# Changes to an antibody Fv modelled against Wallemia replication factor A protein 3

Target, replication factor A protein 3 from Wallemia: MDVSTIYVNSSNLNNFIGTTVRLVGKVLKVNENVAMLESTDGGQISVTMNRESDYGHSKFVEIIGKVQSEFAVQEYTSIPLGDELDLGAIDRVIQVMLKHRDIF

Starting Fv: VH: EVQLVESGAEVKKPGSSVKVSCKASGGTFRNYVLSWVRQAPGQGLEWMGRIIPAYDNTRYAQKFQGRVTITADESTSTAYMELSSLRSEDTAVYYCARYYSNPLSDNNGYWGQGTTVTVSS VL: QSALTQPASVSGSLGQSVTISCTGTSSNIGGGLPVSWYQQHPGKAPNLMIYDTIRASGVSNRFSGSKSGNTASLTISGLQAEDEADYYCSSYDSSGNLVFGGGTKLTVL

Predicted structure:
Amino acid sequence: MDVSTIYVNSSNLNNFIGTTVRLVGKVLKVNENVAMLESTDGGQISVTMNRESDYGHSKFVEIIGKVQSEFAVQEYTSIPLGDELDLGAIDRVIQVMLKHRDIF
Amino acid sequence: EVQLVESGAEVKKPGSSVKVSCKASGGTFRNYVLSWVRQAPGQGLEWMGRIIPAYDNTRYAQKFQGRVTITADESTSTAYMELSSLRSEDTAVYYCARYYSNPLSDNNGYWGQGTTVTVSS
Amino acid sequence: QSALTQPASVSGSLGQSVTISCTGTSSNIGGGLPVSWYQQHPGKAPNLMIYDTIRASGVSNRFSGSKSGNTASLTISGLQAEDEADYYCSSYDSSGNLVFGGGTKLTVL
């Protein structure tokens, strides 16, 4: 997991179709095996969940997965992040990481 | 409930430009992934490019890079495709299409009715 | 040359099943990216039939999609006369651009 798997947000997702990325989001709803997340920049991303994923009772999750389209990700793994998180603060960090990818 | 209505047929001379419009109703236009796809007579579908209005983000097929410009006007829910330096090979039906890219959203792909562009001397 | 390869034509008899293949690469279909299937009758715009494995709204359950390796397949069971049309697959190329297969003409005998 120490490969330079980058963090993205919804506005940058379309630049990474077919690649593995990390993203953080708020779980808005789940229907069967698909979750709708609010990305750190406020846009929406759909995540096709693994059979074993249920995100528990966490409001916020980190997803590692493959970008399937401009708004969709296929989950490889998820990390519950609890119920308190400042998405805007995380988005500012993600934007810095995206601008300086060769450092991270 | 999404509907895409394109502008009418055009007849153009070689070397000129054409601008086709695509007016959307229903849905939330800024969240579309809206593609332009053309089909020459008797030929297959050819993707030209797309726009994501929410981010004013465009992508063009390499074949059309430099000749095609795709824009969107959120205030009128209308996308435009302009193709310049027209040749006879550009004679085709031009479609706008809302590409299905999100399994939780409306799972219908919606296509305009097509705009016939004829390029002849 | 298209990044997605389809047979030029397929035929089947009324009531039977046919399968139309769409072969890509490890960077698209083989990498798990979605494949869309479109039906186009003469003189009409294409219609989305299948997004990966999900039927579009209003599409008969006679239509189903599957993927294995680098190949996606559209299967039409209980073939009817109105199924006679051109069928296109689409996915992404390695640059993130959409691409279409060359199309398959289905003839119903």

The site centres on target residues K66 to F71, flanked by S10 to G18 and by strands carrying V34, M36 and S46. Binder residues take H: or L: for the heavy or light chain, target residues have no prefix, and numbering is sequential along each chain. All structures, and all judgements of whether a change helps or harms binding, are computed rather than measured. Each candidate derives from the reference, the best design so far, and is compared with it.

## Candidate 1: H:S101V, H:N102D, L:S94T

The changes are S to V at position H:101, N to D at H:102 and S to T at L:94. In CDR-H3, H:S101 has a backbone hydrogen bond to S69, while H:N102 hydrogen-bonds to S46 and touches F71. L:S94 has no stable contact.

Predicted affinity rises, and this becomes the reference. H:V101 nestles among M36, Q44, I45 and F71, with a backbone hydrogen bond to S46. H:D102 forms a salt bridge with K29 and meets M36, and L:T94 grazes I17. Hydrophobic burial and charge pairing probably help, though no change is isolated.

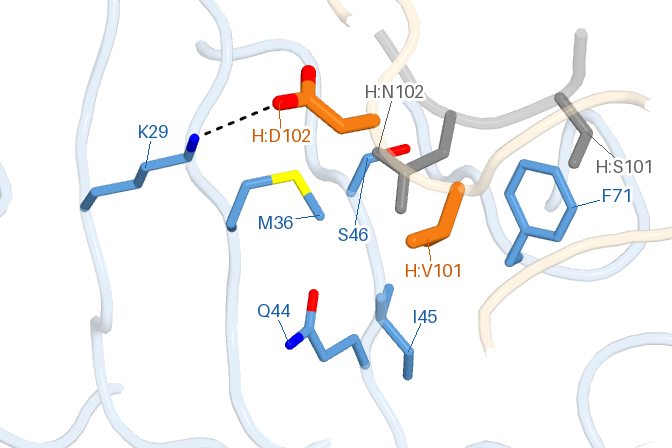
H:S101V and H:N102D (old side chains gray, new orange) with target K29, M36, S46 and F71 (blue). Only one of the repeated predictions is pictured each time, with dashes for its possible hydrogen bonds; only those that persist from model to model count as bonds in the text.

## Candidate 2: L:G32Q, L:Y92E, L:T94K

G changes to Q at position L:32, Y to E at L:92 and T to K at L:94. The tyrosine lies against I17, S69 and E70, hydrogen-bonding to E70. The glycine skims K66 and Q68, the threonine I17.

This candidate is far less likely to bind, by the model, and has no reliable pose. Trading a ring for an acid beside E70 may contribute.

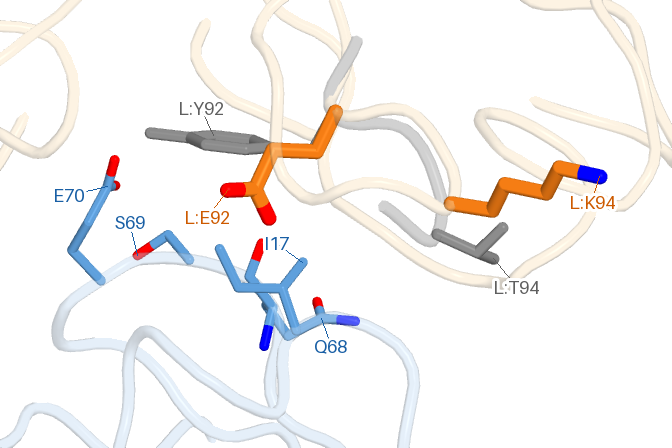
L:Y92E and L:T94K overlaid on the reference pose, near I17, S69 and E70.

## Candidate 3: H:Y55L, H:Y99F, H:L104F

Y changes to L at position H:55, Y to F at H:99 and L to F at H:104. H:Y55 covers S10 and S11, hydrogen-bonding to S10; H:Y99 brushes F71, and H:L104 meets N31.

The modelled interaction gets much weaker, and placement is uncertain. Losing the H:Y55 hydroxyl is one possible cause.

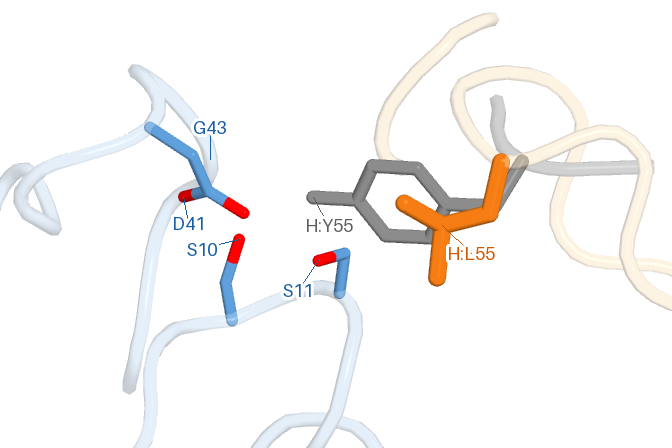
H:Y55L beside S10 and S11.

## Candidate 4: H:I52H, H:Y55L, H:P103N

I changes to H at position H:52, Y to L at H:55 and P to N at H:103. The old residues touch N14 and E70, S10 and S11, and V34, respectively.

Predicted affinity falls sharply, with no dependable pose. Lost CDR-H2 packing or a looser CDR-H3 could be responsible.

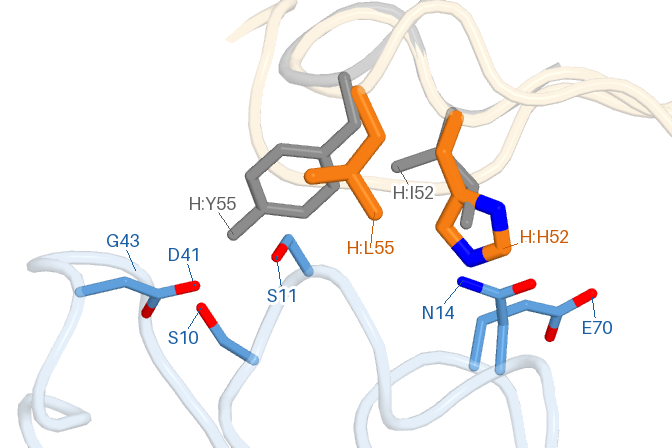
H:Y55L and H:I52H overlaid on the reference pose, near S10, N14 and E70.

## Candidate 5: H:V33A, L:L33N, L:P34Y

V changes to A at position H:33, L to N at L:33 and P to Y at L:34. The valine contacts E70 and F71, the leucine I17 and Q68, and the proline Q68.

The candidate is predicted to bind far worse and cannot be placed reliably. Stripping nonpolar surface from both chains plausibly contributes.

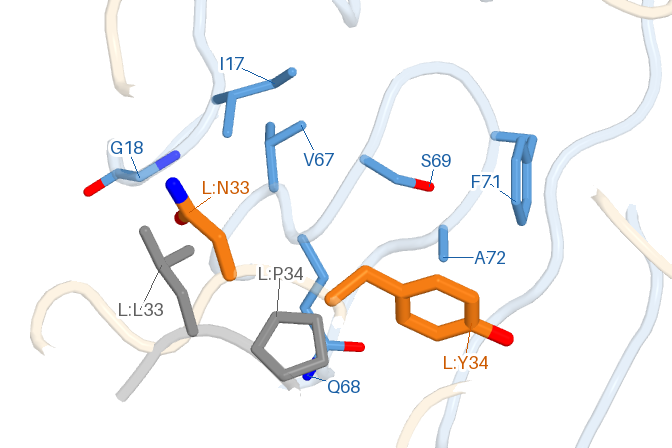
L:L33N and L:P34Y near I17, Q68 and F71.

## Candidate 6: H:D102E, L:G32D, L:L33I

D changes to E at position H:102, G to D at L:32 and L to I at L:33. H:D102 pairs with K29, L:G32 skims K66 and Q68, and L:L33 rests against I17 and Q68.

Predicted affinity falls steeply. H:E102 keeps M36 but loses the salt bridge, and L:I33 makes only glancing contacts. These losses apparently outweigh a new backbone hydrogen bond between L:D32 and Q68.

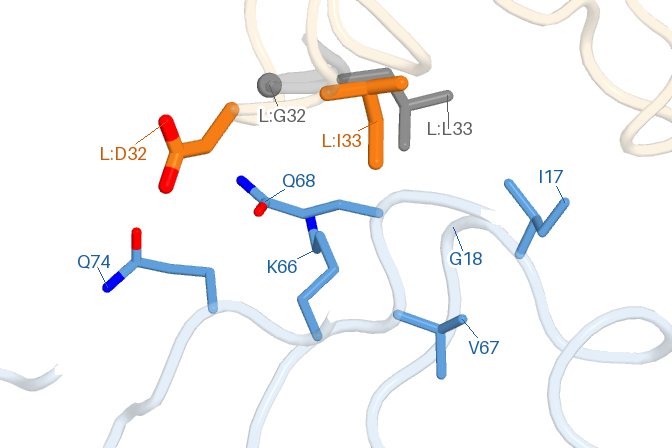
L:L33I and L:G32D near I17, K66 and Q68.

## Candidate 7: H:V101E

The change is V to E at position H:101, where valine contacts M36, Q44, I45 and F71.

The modelled interaction gets weaker. Glutamate only grazes S46, F71 and A72, and the neighbouring salt bridge to K29 disappears. This largely nonpolar patch probably disfavors a long, charged side chain.

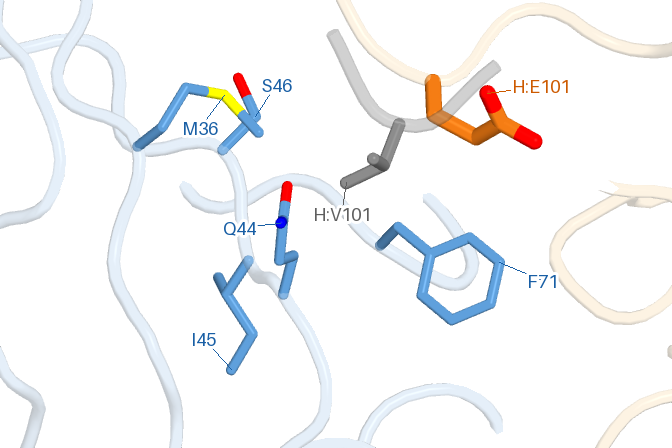
H:V101E with M36, I45, S46 and F71.

## Candidate 8: H:L104I

The change is L to I at position H:104, where leucine leans on N31.

The candidate is predicted to bind worse. Isoleucine reaches K29, N31, V34 and M36, but H:V101 loses M36 and Q44, and H:R50 its packing against E70. The local gain seems to cost more valuable contacts elsewhere.

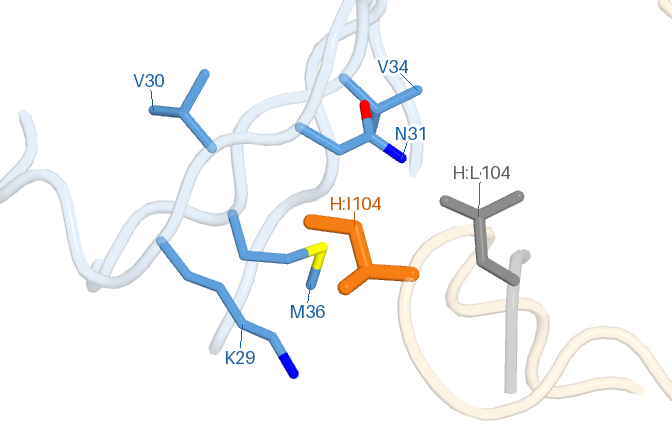
H:L104I with K29, N31, V34 and M36.

## Candidate 9: H:V101M

The change is V to M at position H:101, replacing the valine between M36 and F71.

By the model, this candidate is less likely to bind. Methionine finds no lasting contact, and the K29 salt bridge is lost. Hydrophobicity alone appears insufficient, and valine's compact shape probably matters too.

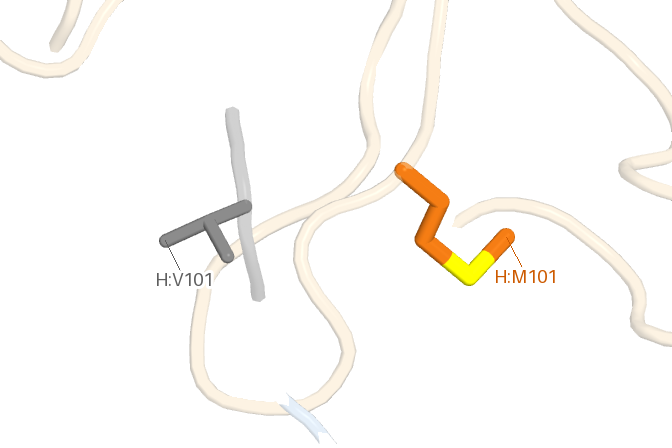
H:V101M, with no target residue near enough to draw.

## Candidate 10: H:R50N, H:N57T, L:D93W

R changes to N at position H:50, N to T at H:57 and D to W at L:93. H:R50 forms a salt bridge with E70 and a hydrogen bond with N14. H:N57 brushes N14, and L:D93 brushes I17.

The modelled interaction gets far weaker, leaving no trustworthy pose. Losing arginine's charge and reach is a likely contributor.

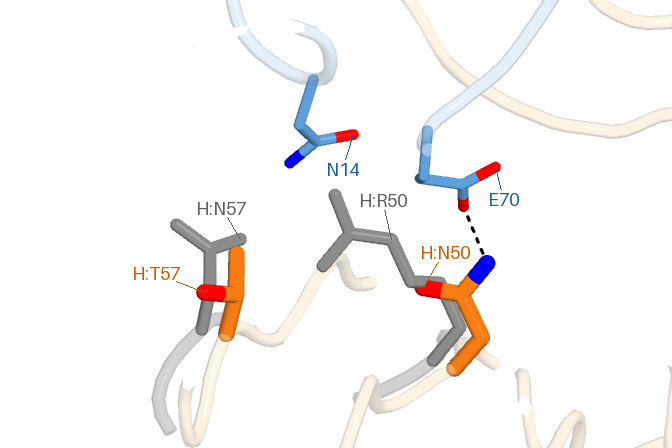
H:R50N and H:N57T beside N14 and E70.

## Candidate 11: L:G31R

The change is G to R at position L:31 in CDR-L1, where glycine has a backbone hydrogen bond to K66.

The candidate is predicted to bind better and becomes the reference. Arginine keeps that bond and adds one to the G18 backbone, suggesting that a side chain here reaches useful surface.

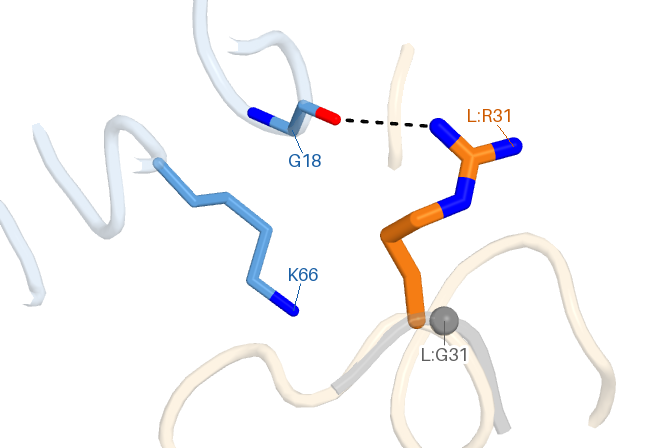
L:G31R with G18 and K66.

## Candidate 12: H:N108Y, L:P34N, L:I54F

N changes to Y at position H:108, P to N at L:34 and I to F at L:54. Only the proline has a steady partner, Q68.

The modelled interaction gets stronger, and all three changes enter the reference. L:F54 brings CDR-L2 against N33, V34 and T48, and L:N34 adds a backbone hydrogen bond to Q68. H:Y108 makes no stable contact, and L:R31 loses its bond to G18. The ring's reach and a backbone NH, which proline lacks, may both help.

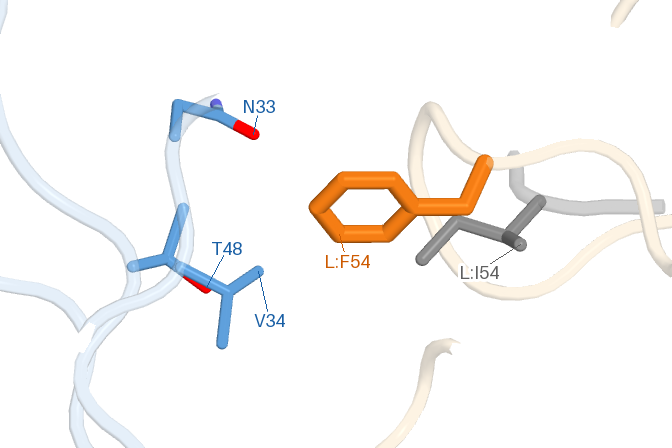
L:I54F with N33, V34 and T48.

## Candidate 13: H:V33K, L:Y51Q, L:F54A

V changes to K at position H:33, Y to Q at framework position L:51 and F to A at L:54. The valine contacts E70 and F71, the tyrosine skims Q68 and A72, and the phenylalanine covers N33, V34 and T48.

Predicted affinity falls greatly, and no credible pose emerges. Lysine may crowd F71, while alanine cannot replace the ring's packing.

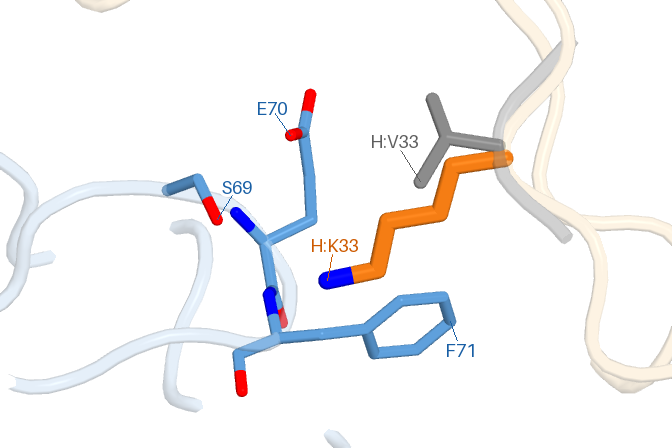
H:V33K overlaid on the reference pose, near E70 and F71.

## Candidate 14: H:D102N, H:L104V, L:N34Y

D changes to N at position H:102, L to V at H:104 and N to Y at L:34. H:D102 pairs with K29, H:L104 touches N31, E32 and V34, and L:N34 hydrogen-bonds to Q68.

The candidate is predicted to bind much worse. L:Y34 spreads over Q68, S69, F71 and A72, but the K29 salt bridge goes, and H:V33, H:R50 and H:I52 lose some packing. The missing charge or displacement by tyrosine could explain this.

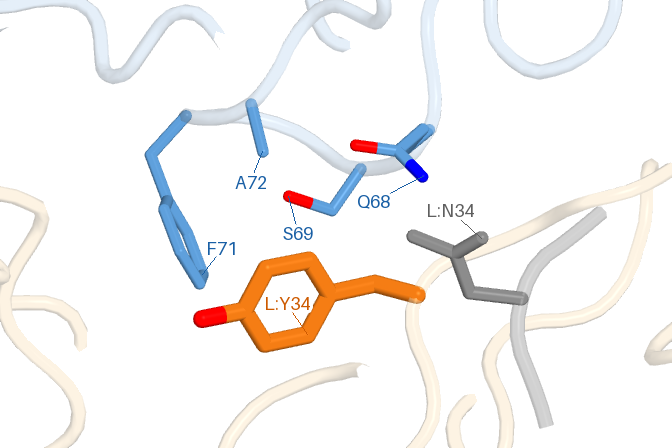
L:N34Y with Q68, S69, F71 and A72.

## Candidate 15: L:G32I

The change is G to I at position L:32, where glycine now has a backbone hydrogen bond to Q68.

The model finds this candidate far less likely to bind and gives no reliable placement. The loop probably needs glycine's small size or backbone freedom.

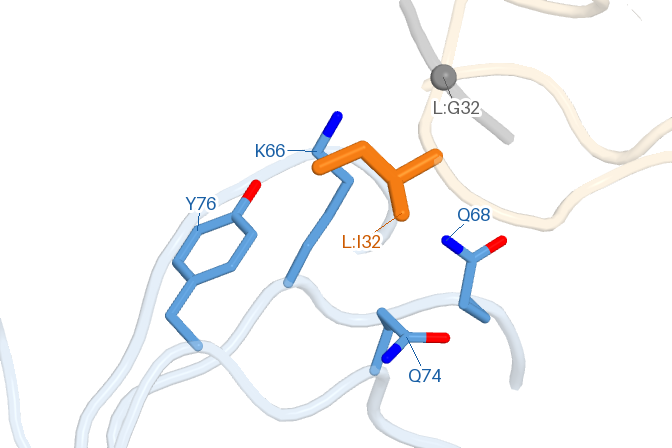
L:G32I overlaid on the reference pose, near K66, Q68, Q74 and Y76.

## Candidate 16: H:T28N

The change is T to N at position H:28, a CDR-H1 residue without lasting target contact.

Predicted affinity is essentially unchanged, and the reference keeps threonine. Asparagine also lacks a steady partner, presumably because this position lies outside the interface.

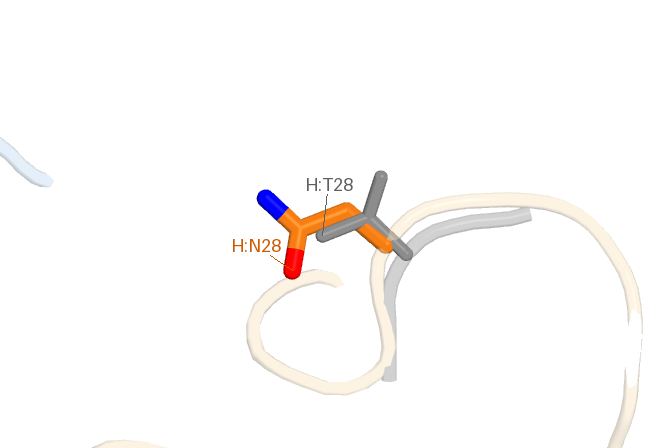
H:T28N, with no target residue near enough to draw.

## Candidate 17: H:N31D, L:G32N, L:L33N

N changes to D at position H:31, G to N at L:32 and L to N at L:33. H:N31 grazes Q44 and F71, L:G32 hydrogen-bonds to Q68, and L:L33 contacts I17, G18 and Q68.

The modelled interaction gets much weaker. H:D31 and L:N32 keep their predecessors' contacts. L:N33 hydrogen-bonds to the G18 backbone but leaves Q68, and H:V101 loses its bond to S46. An altered CDR-L1 may shift the whole Fv.

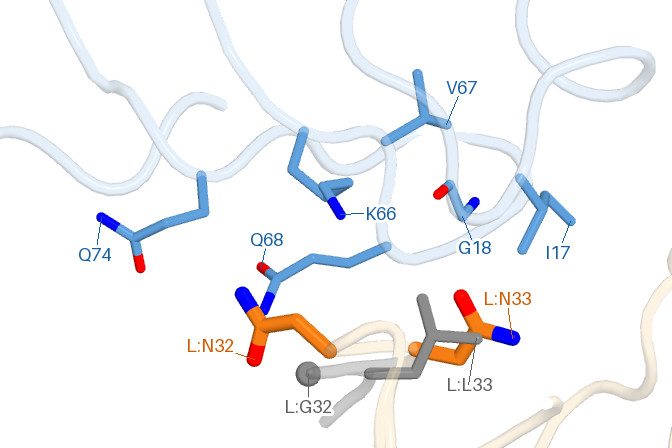
L:L33N and L:G32N near I17, G18 and Q68.

## Candidate 18: H:I52Y, L:R31Q, L:N34H

I changes to Y at position H:52, R to Q at L:31 and N to H at L:34. The isoleucine contacts N14, E70 and F71, the arginine G18 and K66, and the asparagine Q68.

Predicted affinity falls sharply. L:Q31 and L:H34 form hydrogen bonds with the same partners, but H:Y52 merely brushes Q44 and E70, and CDR-H3 loses contacts. Tyrosine may be too bulky here, though its effect is not isolated.

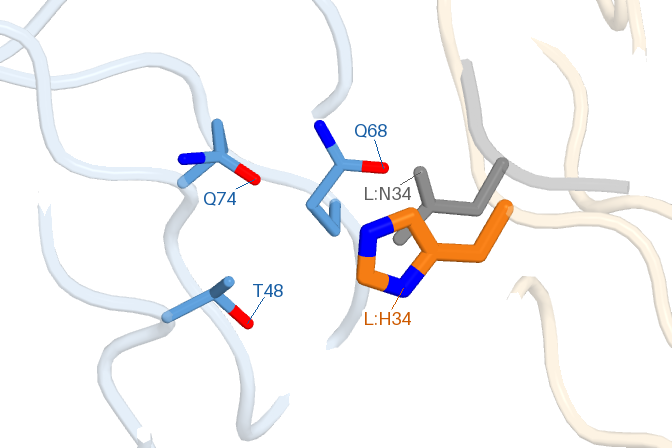
L:N34H with T48, Q68 and Q74.

## The final design and what the target favors

Candidate 12 is the best overall, has a confidently modelled interface and is predicted to bind far better than the start. It carries the new residues H:V101, H:D102, H:Y108, L:R31, L:N34, L:F54 and L:T94.

Final Fv: VH: EVQLVESGAEVKKPGSSVKVSCKASGGTFRNYVLSWVRQAPGQGLEWMGRIIPAYDNTRYAQKFQGRVTITADESTSTAYMELSSLRSEDTAVYYCARYYVDPLSDNYGYWGQGTTVTVSS VL: QSALTQPASVSGSLGQSVTISCTGTSSNIGRGLNVSWYQQHPGKAPNLMIYDTFRASGVSNRFSGSKSGNTASLTISGLQAEDEADYYCSSYDTSGNLVFGGGTKLTVL

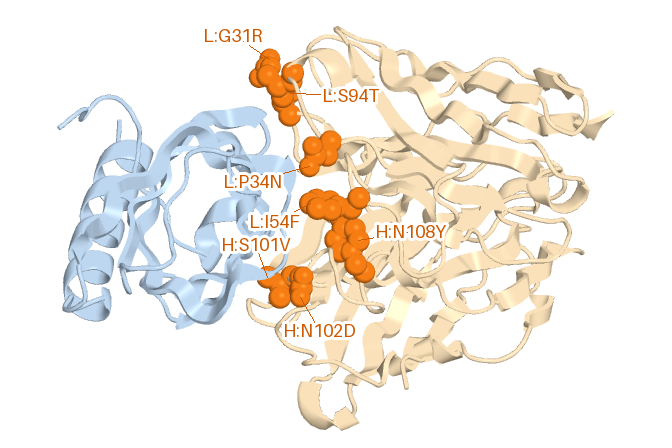
The final complex, target pale blue and binder pale orange, with changed side chains as orange spheres.

Single changes give the clearest guidance: the predictions favor compact, nonpolar valine at H:101 against M36 and F71, leucine over isoleucine at H:104, arginine over glycine at L:31, and glycine at L:32.

Grouped changes suggest a preference for aspartate at H:102 facing K29 and arginine at H:50 facing E70. They also point to aliphatic side chains at H:33, H:52 and L:33, a small polar one at L:34, and rings at H:55, L:54 and L:92.

The predictions disfavor long side chains at H:101, bulk at L:32 and, less certainly, rings at L:34. They also discourage new contacts that come at the cost of the salt bridges or the seating of CDR-H3.